Our target was the cell division protein ZapA from Pseudomonadota.

Target sequence: MSEKGALTINLLGREFRVGCPEGEEQQLMASVEYLNRKLRETRDTGKVVGNERIALMVALNIAHEFLQRKPGDSGVDGTAIRRRIASMQENLEAALSADQENLF

Starting minibinder: SSSSSEEIEEDIILLKIAAKFIMSLRKDFKEENGPDGPLKKKDDDGKEIYKLLALAAEALEELLEEFEKELAEAESS

Backbone model:
Amino acid sequence: MSEKGALTINLLGREFRVGCPEGEEQQLMASVEYLNRKLRETRDTGKVVGNERIALMVALNIAHEFLQRKPGDSGVDGTAIRRRIASMQENLEAALSADQENLF
Amino acid sequence: SSSSSEEIEEDIILLKIAAKFIMSLRKDFKEENGPDGPLKKKDDDGKEIYKLLALAAEALEELLEEFEKELAEAESS
């Protein structure tokens, strides 16, 4: 029996507890399943090594997609966040390329 | 609009989980590299990943705030 207001979830073989309001448990588990699918897909490409890099890639891609689907495309704050997301994606790509160069 | 309040609620849940996962990984990454974490490493890619973990979590939290505002506006209309 799980504790009131918290669930144990697993992402990339790691367990941790997240708070879950009563009645949102099914939505939470669906999101965990979705996130795990994205994490496994990124890992299976073989282009990204290590849970930290995989998680960064997936999280930034999710954020990017949500900003494109956001209602009120004219939202002012969305522009600043899009720039930050794009900058982080560029920095991640640079770090991944440096890893490959160091291996050679 | 192209988004419903149900979609916004799902997006909020997903962003919360992603942010918590990112911060959990940052904690483990720090522990794996000793008391100073990746900042002691000689090459820059570990330092950049460590910084990106925090920055990504912050960006996800900002998105959460915007989506929660949109949900509140949709519920109040």

Every structure here was computed, and every verdict on binding came from assessing those predicted interfaces, with nothing measured.

We began with phenylalanine in place of the binder's Glu62, a mutant predicted to bind far more weakly than the parent sequence. The glutamate, on the binder's third helix, had formed a salt bridge with the target's Arg84, which an uncharged ring could not do. The mutant had no reliable docked structure, so the missing bridge was only a likely cause.

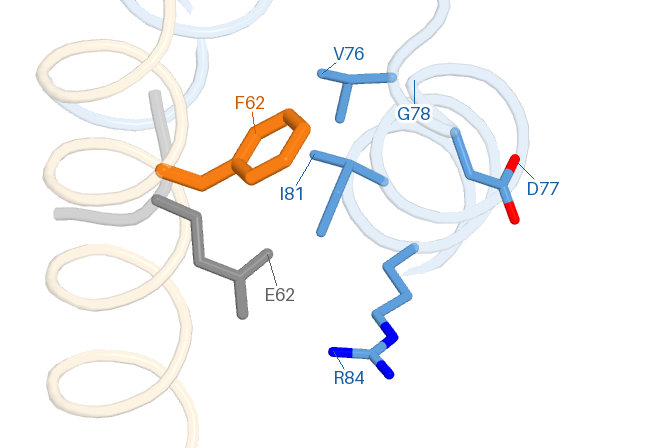
Phenylalanine in place of Glu62 near the target's Ile81 and Arg84, with the old side chain gray, the new one orange and target residues blue. Here and below, any dashes link polar atoms that lie close in one sampled model; the discussion ignores those that don't recur across predictions.

With aspartate in place of Ser1 and isoleucine in place of Leu55, the binder was expected to bind worse. Position 1, in a loop, made no lasting contact either way, and both side chains at 55 rested on the target's Met88. Contacts elsewhere came and went, and neither mutation could be singled out.

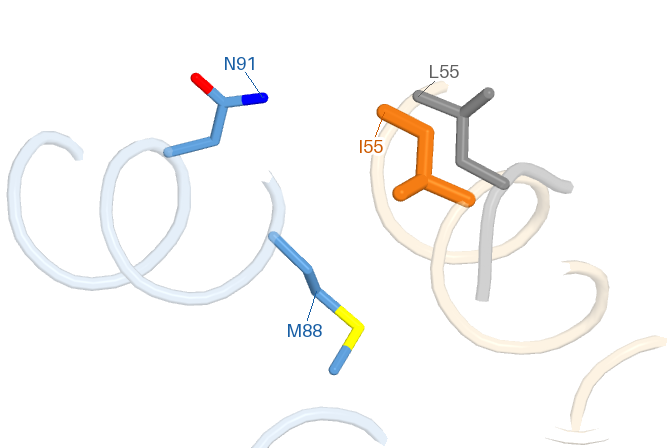
Isoleucine in place of Leu55, beside the target's Met88 and Asn91.

Glutamate in place of Asp11, on the binder's first helix, favored binding in the prediction. The aspartate had lain against the target's Phe66 and paired with its Arg69. Glutamate kept the Phe66 contact, though this model lacked the salt bridge. Meanwhile, binder Leu15 reached target Ala63, and binder Phe21 reached target Arg14, so perhaps the longer side chain let the helix settle better. This mutant became the parent sequence.

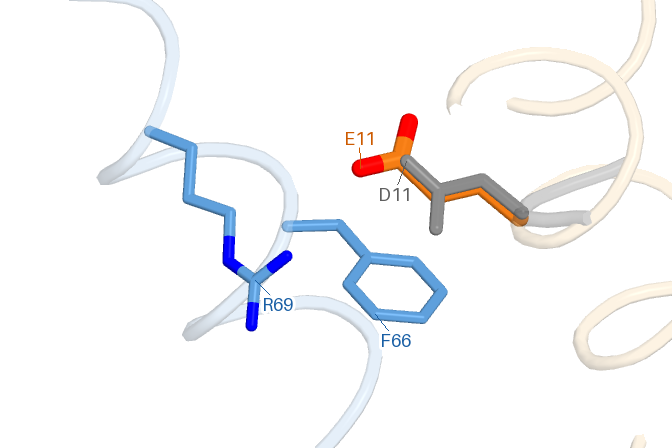
Glutamate in place of Asp11, with the target's Phe66 and Arg69.

Glutamine in place of Glu62, together with methionine in place of Leu63, was computed to be highly unfavorable for binding. No dependable complex emerged. Glutamine lacked the charge that had paired with the target's Arg84, while methionine put a more flexible chain where leucine had fitted against the target's Ala63, Leu67 and Ile81. Either could have mattered.

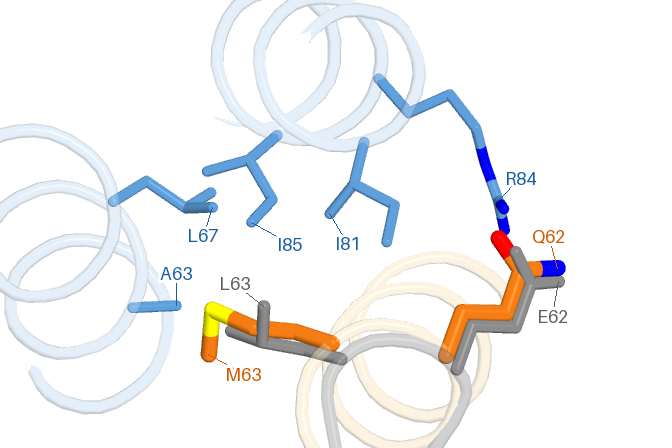
Glutamine in place of Glu62 and methionine in place of Leu63, overlaid on the parent's pose near the target's Ala63, Leu67, Ile81 and Arg84.

Next came tryptophan in place of Phe21, which was predicted to bind more weakly than the parent sequence. This first-helix phenylalanine sat in a largely hydrophobic pocket formed by the target's Leu11, Leu12, Arg14, Phe16, Leu39 and Ala55. Tryptophan kept those neighbors except Arg14, suggesting that the larger ring fitted less neatly.

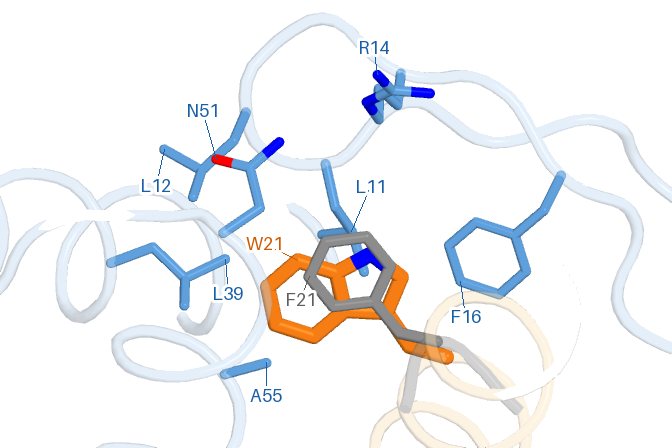
Tryptophan in place of Phe21, among the target's Leu11, Leu12, Arg14, Phe16, Leu39 and Ala55.

If tyrosine stood in place of Glu58, the model said, the binder would bind much worse, and it could not be placed with confidence. This third-helix glutamate had only grazed the target's Arg84. Losing a negative charge near that arginine may have mattered, but so faint a contact did not explain the size of the drop.

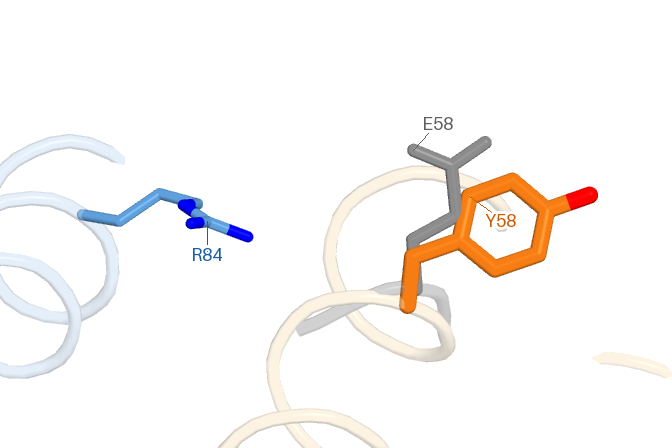
Tyrosine in place of Glu58, near the target's Arg84.

Serine in place of Glu11 strongly disfavored predicted binding and left the docking uncertain. Glutamate had leaned on the target's Phe66, close to its Arg69. Serine was short and neutral, whereas both aspartate and glutamate had supported a complex, so this position seemed to need charge, reach or both.

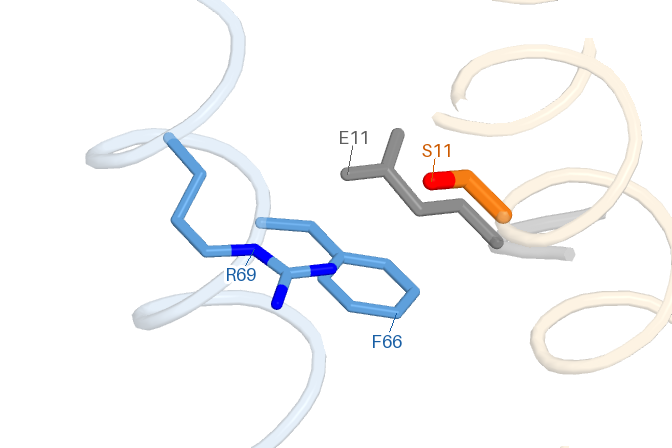
Serine in place of Glu11, with the target's Phe66 and Arg69.

Tryptophan in place of Leu25, on the first helix, was very unfavorable for modelled binding. Both side chains touched the target's Arg14, Asn51 and Glu52. Elsewhere, however, binder Leu53 left target Glu52, and binder Glu70 lost a salt bridge to target Lys70. The bulky ring may have nudged the third helix out of position.

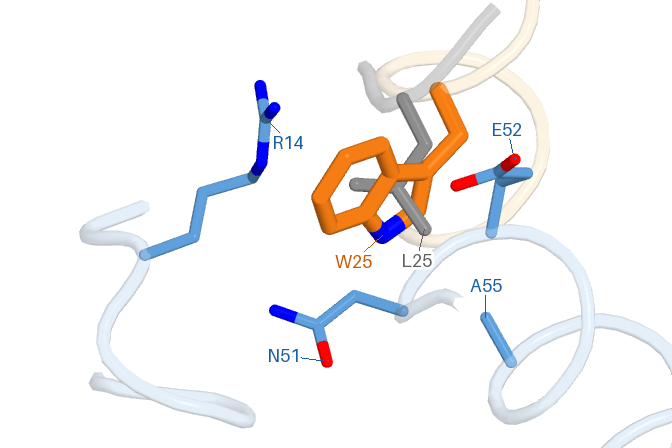
Tryptophan in place of Leu25, beside the target's Arg14, Asn51 and Glu52.

We then looked at valine in place of Leu55, and this mutant was predicted to bind more weakly than the parent sequence. Valine still met the target's Met88, so the contacts offered no explanation. Like the isoleucine seen earlier, though, valine branches close to the backbone and generally suits a helix less well than leucine.

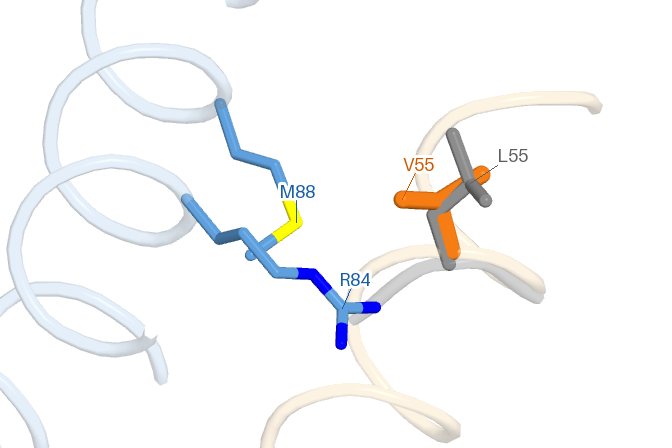
Valine in place of Leu55, near the target's Arg84 and Met88.

With leucine in place of Glu62, the binder was expected to bind far worse, and no trustworthy arrangement was found. Leucine is comfortable in helices and smaller than phenylalanine, yet it fared similarly. That pointed to the lost salt bridge with the target's Arg84 as the shared problem.

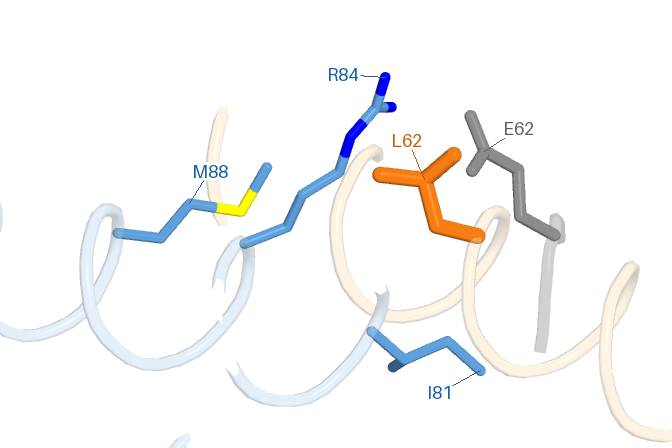
Leucine in place of Glu62, with the target's Ile81, Arg84 and Met88.

Tryptophan in place of Ile22, combined with phenylalanine in place of Leu52, heavily disfavored binding in the calculation, which gave no convincing complex. Ile22 had faced the target's Ala59, and Leu52 had nestled among its Leu56, Met88, Asn91 and Leu92. Both mutations added bulk, so crowding was plausible at either site.

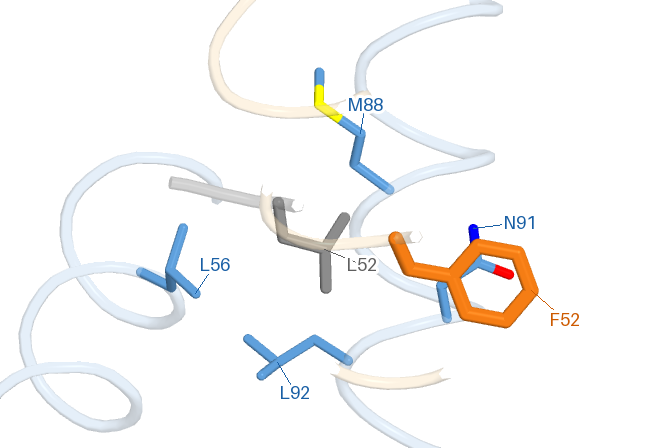
Phenylalanine in place of Leu52, overlaid on the parent's pose among the target's Leu56, Met88, Asn91 and Leu92.

Tyrosine in place of Leu53 was predicted to be very unfavorable for binding. This third-helix leucine had lain against the target's Glu52 and Leu56. A rigid ring with a polar tip may not have fitted there, although the mutant's placement was too uncertain to tell.

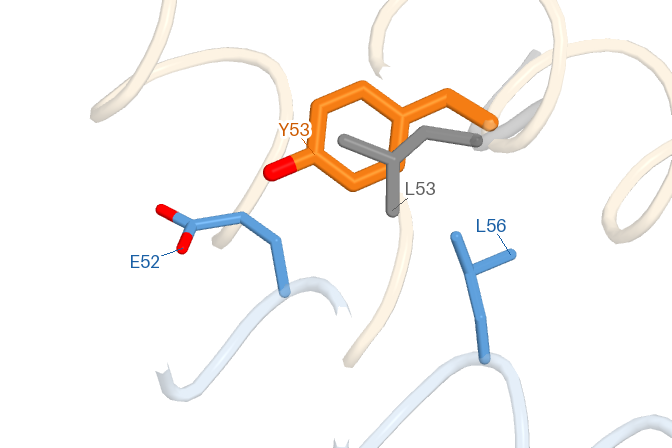
Tyrosine in place of Leu53, overlaid on the parent's pose beside the target's Glu52 and Leu56.

Another mutant had alanine in place of Gly46 and arginine in place of Glu48, and was predicted to bind about as strongly as the parent sequence. Glycine had brushed the target's Arg53, while alanine found no steady partner. Glutamate had hardly reached the target's Asn91, whereas arginine hydrogen-bonded to it and touched its Ala95. The new contacts brought no clear net gain, and the parent sequence stayed.

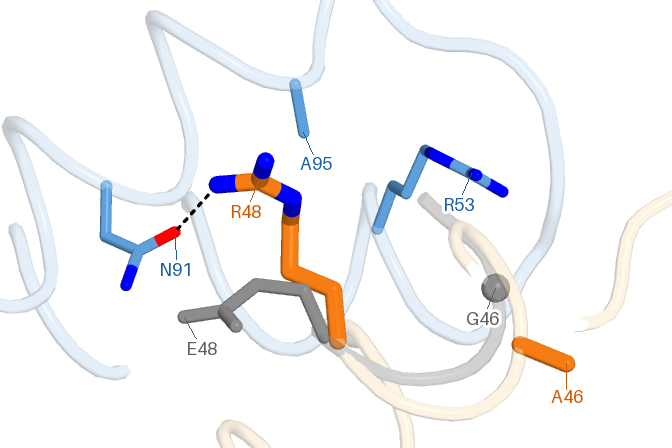
Alanine in place of Gly46 and arginine in place of Glu48, near the target's Arg53, Asn91 and Ala95.

Given glutamate in place of Leu25 and alanine in place of Glu62, the binder was expected to bind much worse, with no reliable docking. Alanine gave up the bridge to the target's Arg84, and the new glutamate put a negative charge where leucine had touched the target's Glu52. Earlier results suggested that the loss at 62 could have been enough by itself.

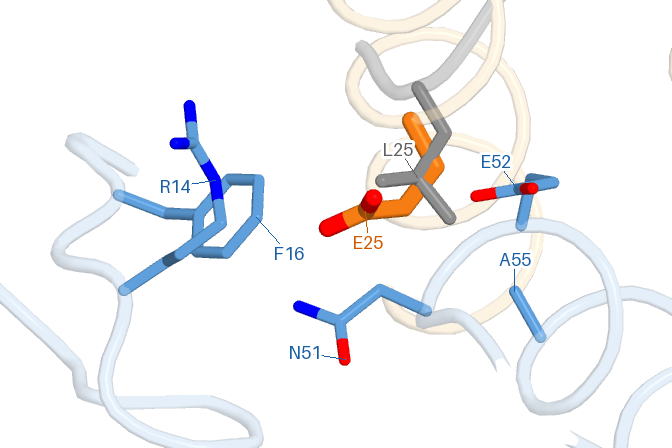
Glutamate in place of Leu25, near the target's Arg14, Asn51 and Glu52.

Arginine in place of Glu7 and arginine in place of Ile13, both on the first helix, together favored predicted binding. Ile13 had touched the target's Gln27 and Leu28. Arg13 lay along the target's Gln27 and Ser31 and formed a salt bridge with its Glu24, a good match for that polar patch. Glu7 had only skimmed the target's Arg69, while Arg7 pressed against it despite their like charges. The new bridge was an appealing explanation, but neither mutation was tested alone. Both passed into the new parent sequence.

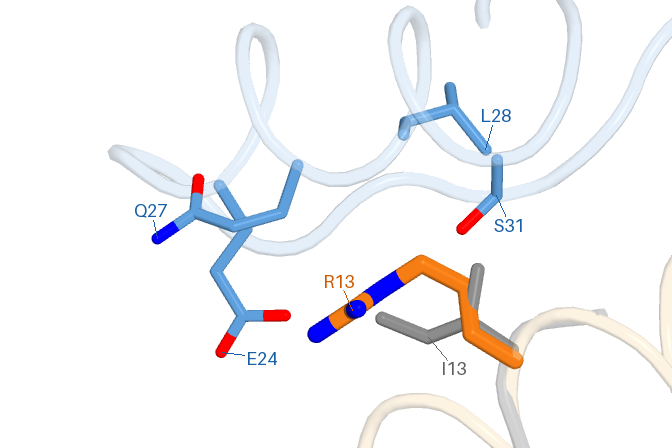
Arginine in place of Ile13, with the target's Glu24, Gln27, Leu28 and Ser31.

Leucine in place of Ile17, along with leucine in place of Ala18, was roughly neutral for computed binding. Leu17 kept isoleucine's contacts with the target's Leu28 and Leu35 and added Ser31 and Val32. Leu18 packed against the target's Leu35, Ala59 and Ile62, where alanine had made only glancing contact. Binder Ser24 also gained a hydrogen bond to target Arg14. This surface apparently tolerated more packing without rewarding it, and the mutations were not kept.

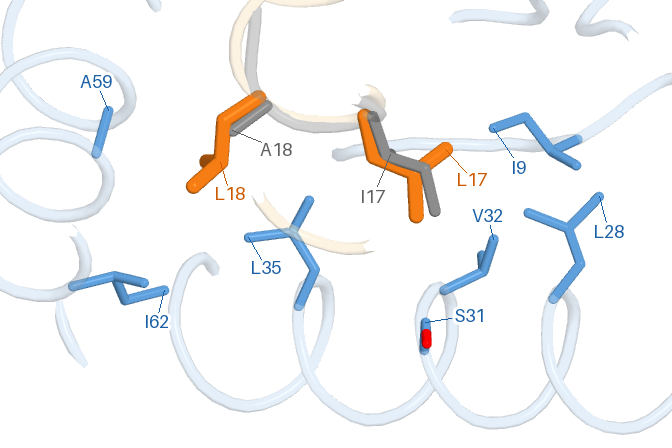
Leucine in place of both Ile17 and Ala18, against the target's Leu28, Ser31, Val32, Leu35, Ala59 and Ile62.

We evaluated arginine in place of Ile8, and this mutant was predicted to bind more weakly than the parent sequence. Isoleucine had just reached the target's Arg69, and arginine only brushed its Phe66, Arg69 and Lys70. Another positive charge beside binder Arg7, facing basic target residues, may have been repelled.

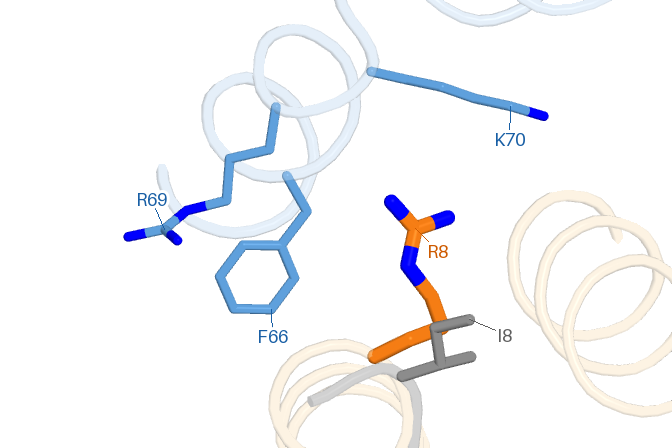
Arginine in place of Ile8, near the target's Phe66, Arg69 and Lys70.

With leucine in place of Phe21 and aspartate in place of Leu25, the binder was expected to bind far worse, and its position was unresolved. Leucine may have underfilled the pocket around the target's Leu11 and Phe16, while aspartate brought a negative charge near the target's Glu52. The effects could not be separated.

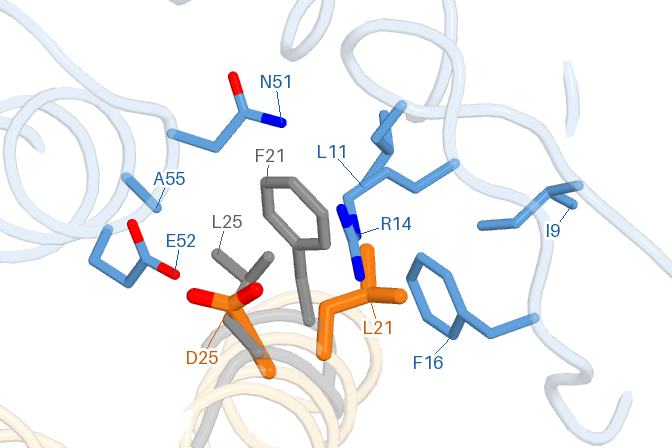
Leucine in place of Phe21 and aspartate in place of Leu25, overlaid on the parent's pose near the target's Leu11, Arg14, Phe16 and Glu52.

The best design overall carried Arg7, Glu11 and Arg13, and was predicted to bind better than the starting sequence. Its interface was modelled with confidence, and there Glu11 did form a salt bridge with the target's Arg69.

Final sequence: SSSSSERIEEEIRLLKIAAKFIMSLRKDFKEENGPDGPLKKKDDDGKEIYKLLALAAEALEELLEEFEKELAEAESS

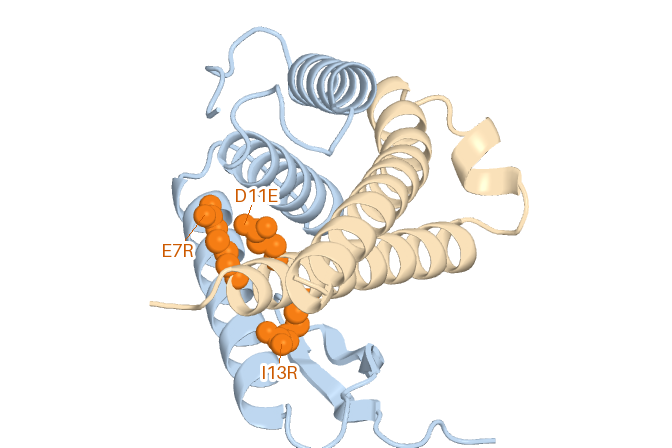
The whole final complex, with the target pale blue, the binder pale orange and side chains that differ from the start as orange spheres.

So what did this target want? The predictions favored well-fitted hydrophobic side chains on the binder's first and third helices: phenylalanine at 21 in the pocket around target Leu11 and Phe16, and leucine at 25, 53 and 55. Leu14, Leu15, Ile17, Leu52, Leu63 and Phe67 supplied further packing, though none was changed alone. Among the charged positions, the predictions favored glutamate at 62 and 58 near target Arg84, glutamate at 11 by target Phe66 and Arg69, and, as a pair, arginines at 7 and 13, the latter reaching target Glu24.

They argued against stripping the acids from 11, 58 or 62, putting larger rings at 21, 25 or 53, shortening Leu55 to valine, and adding a positive charge at 8. Extra contacts alone did not ensure better predicted binding.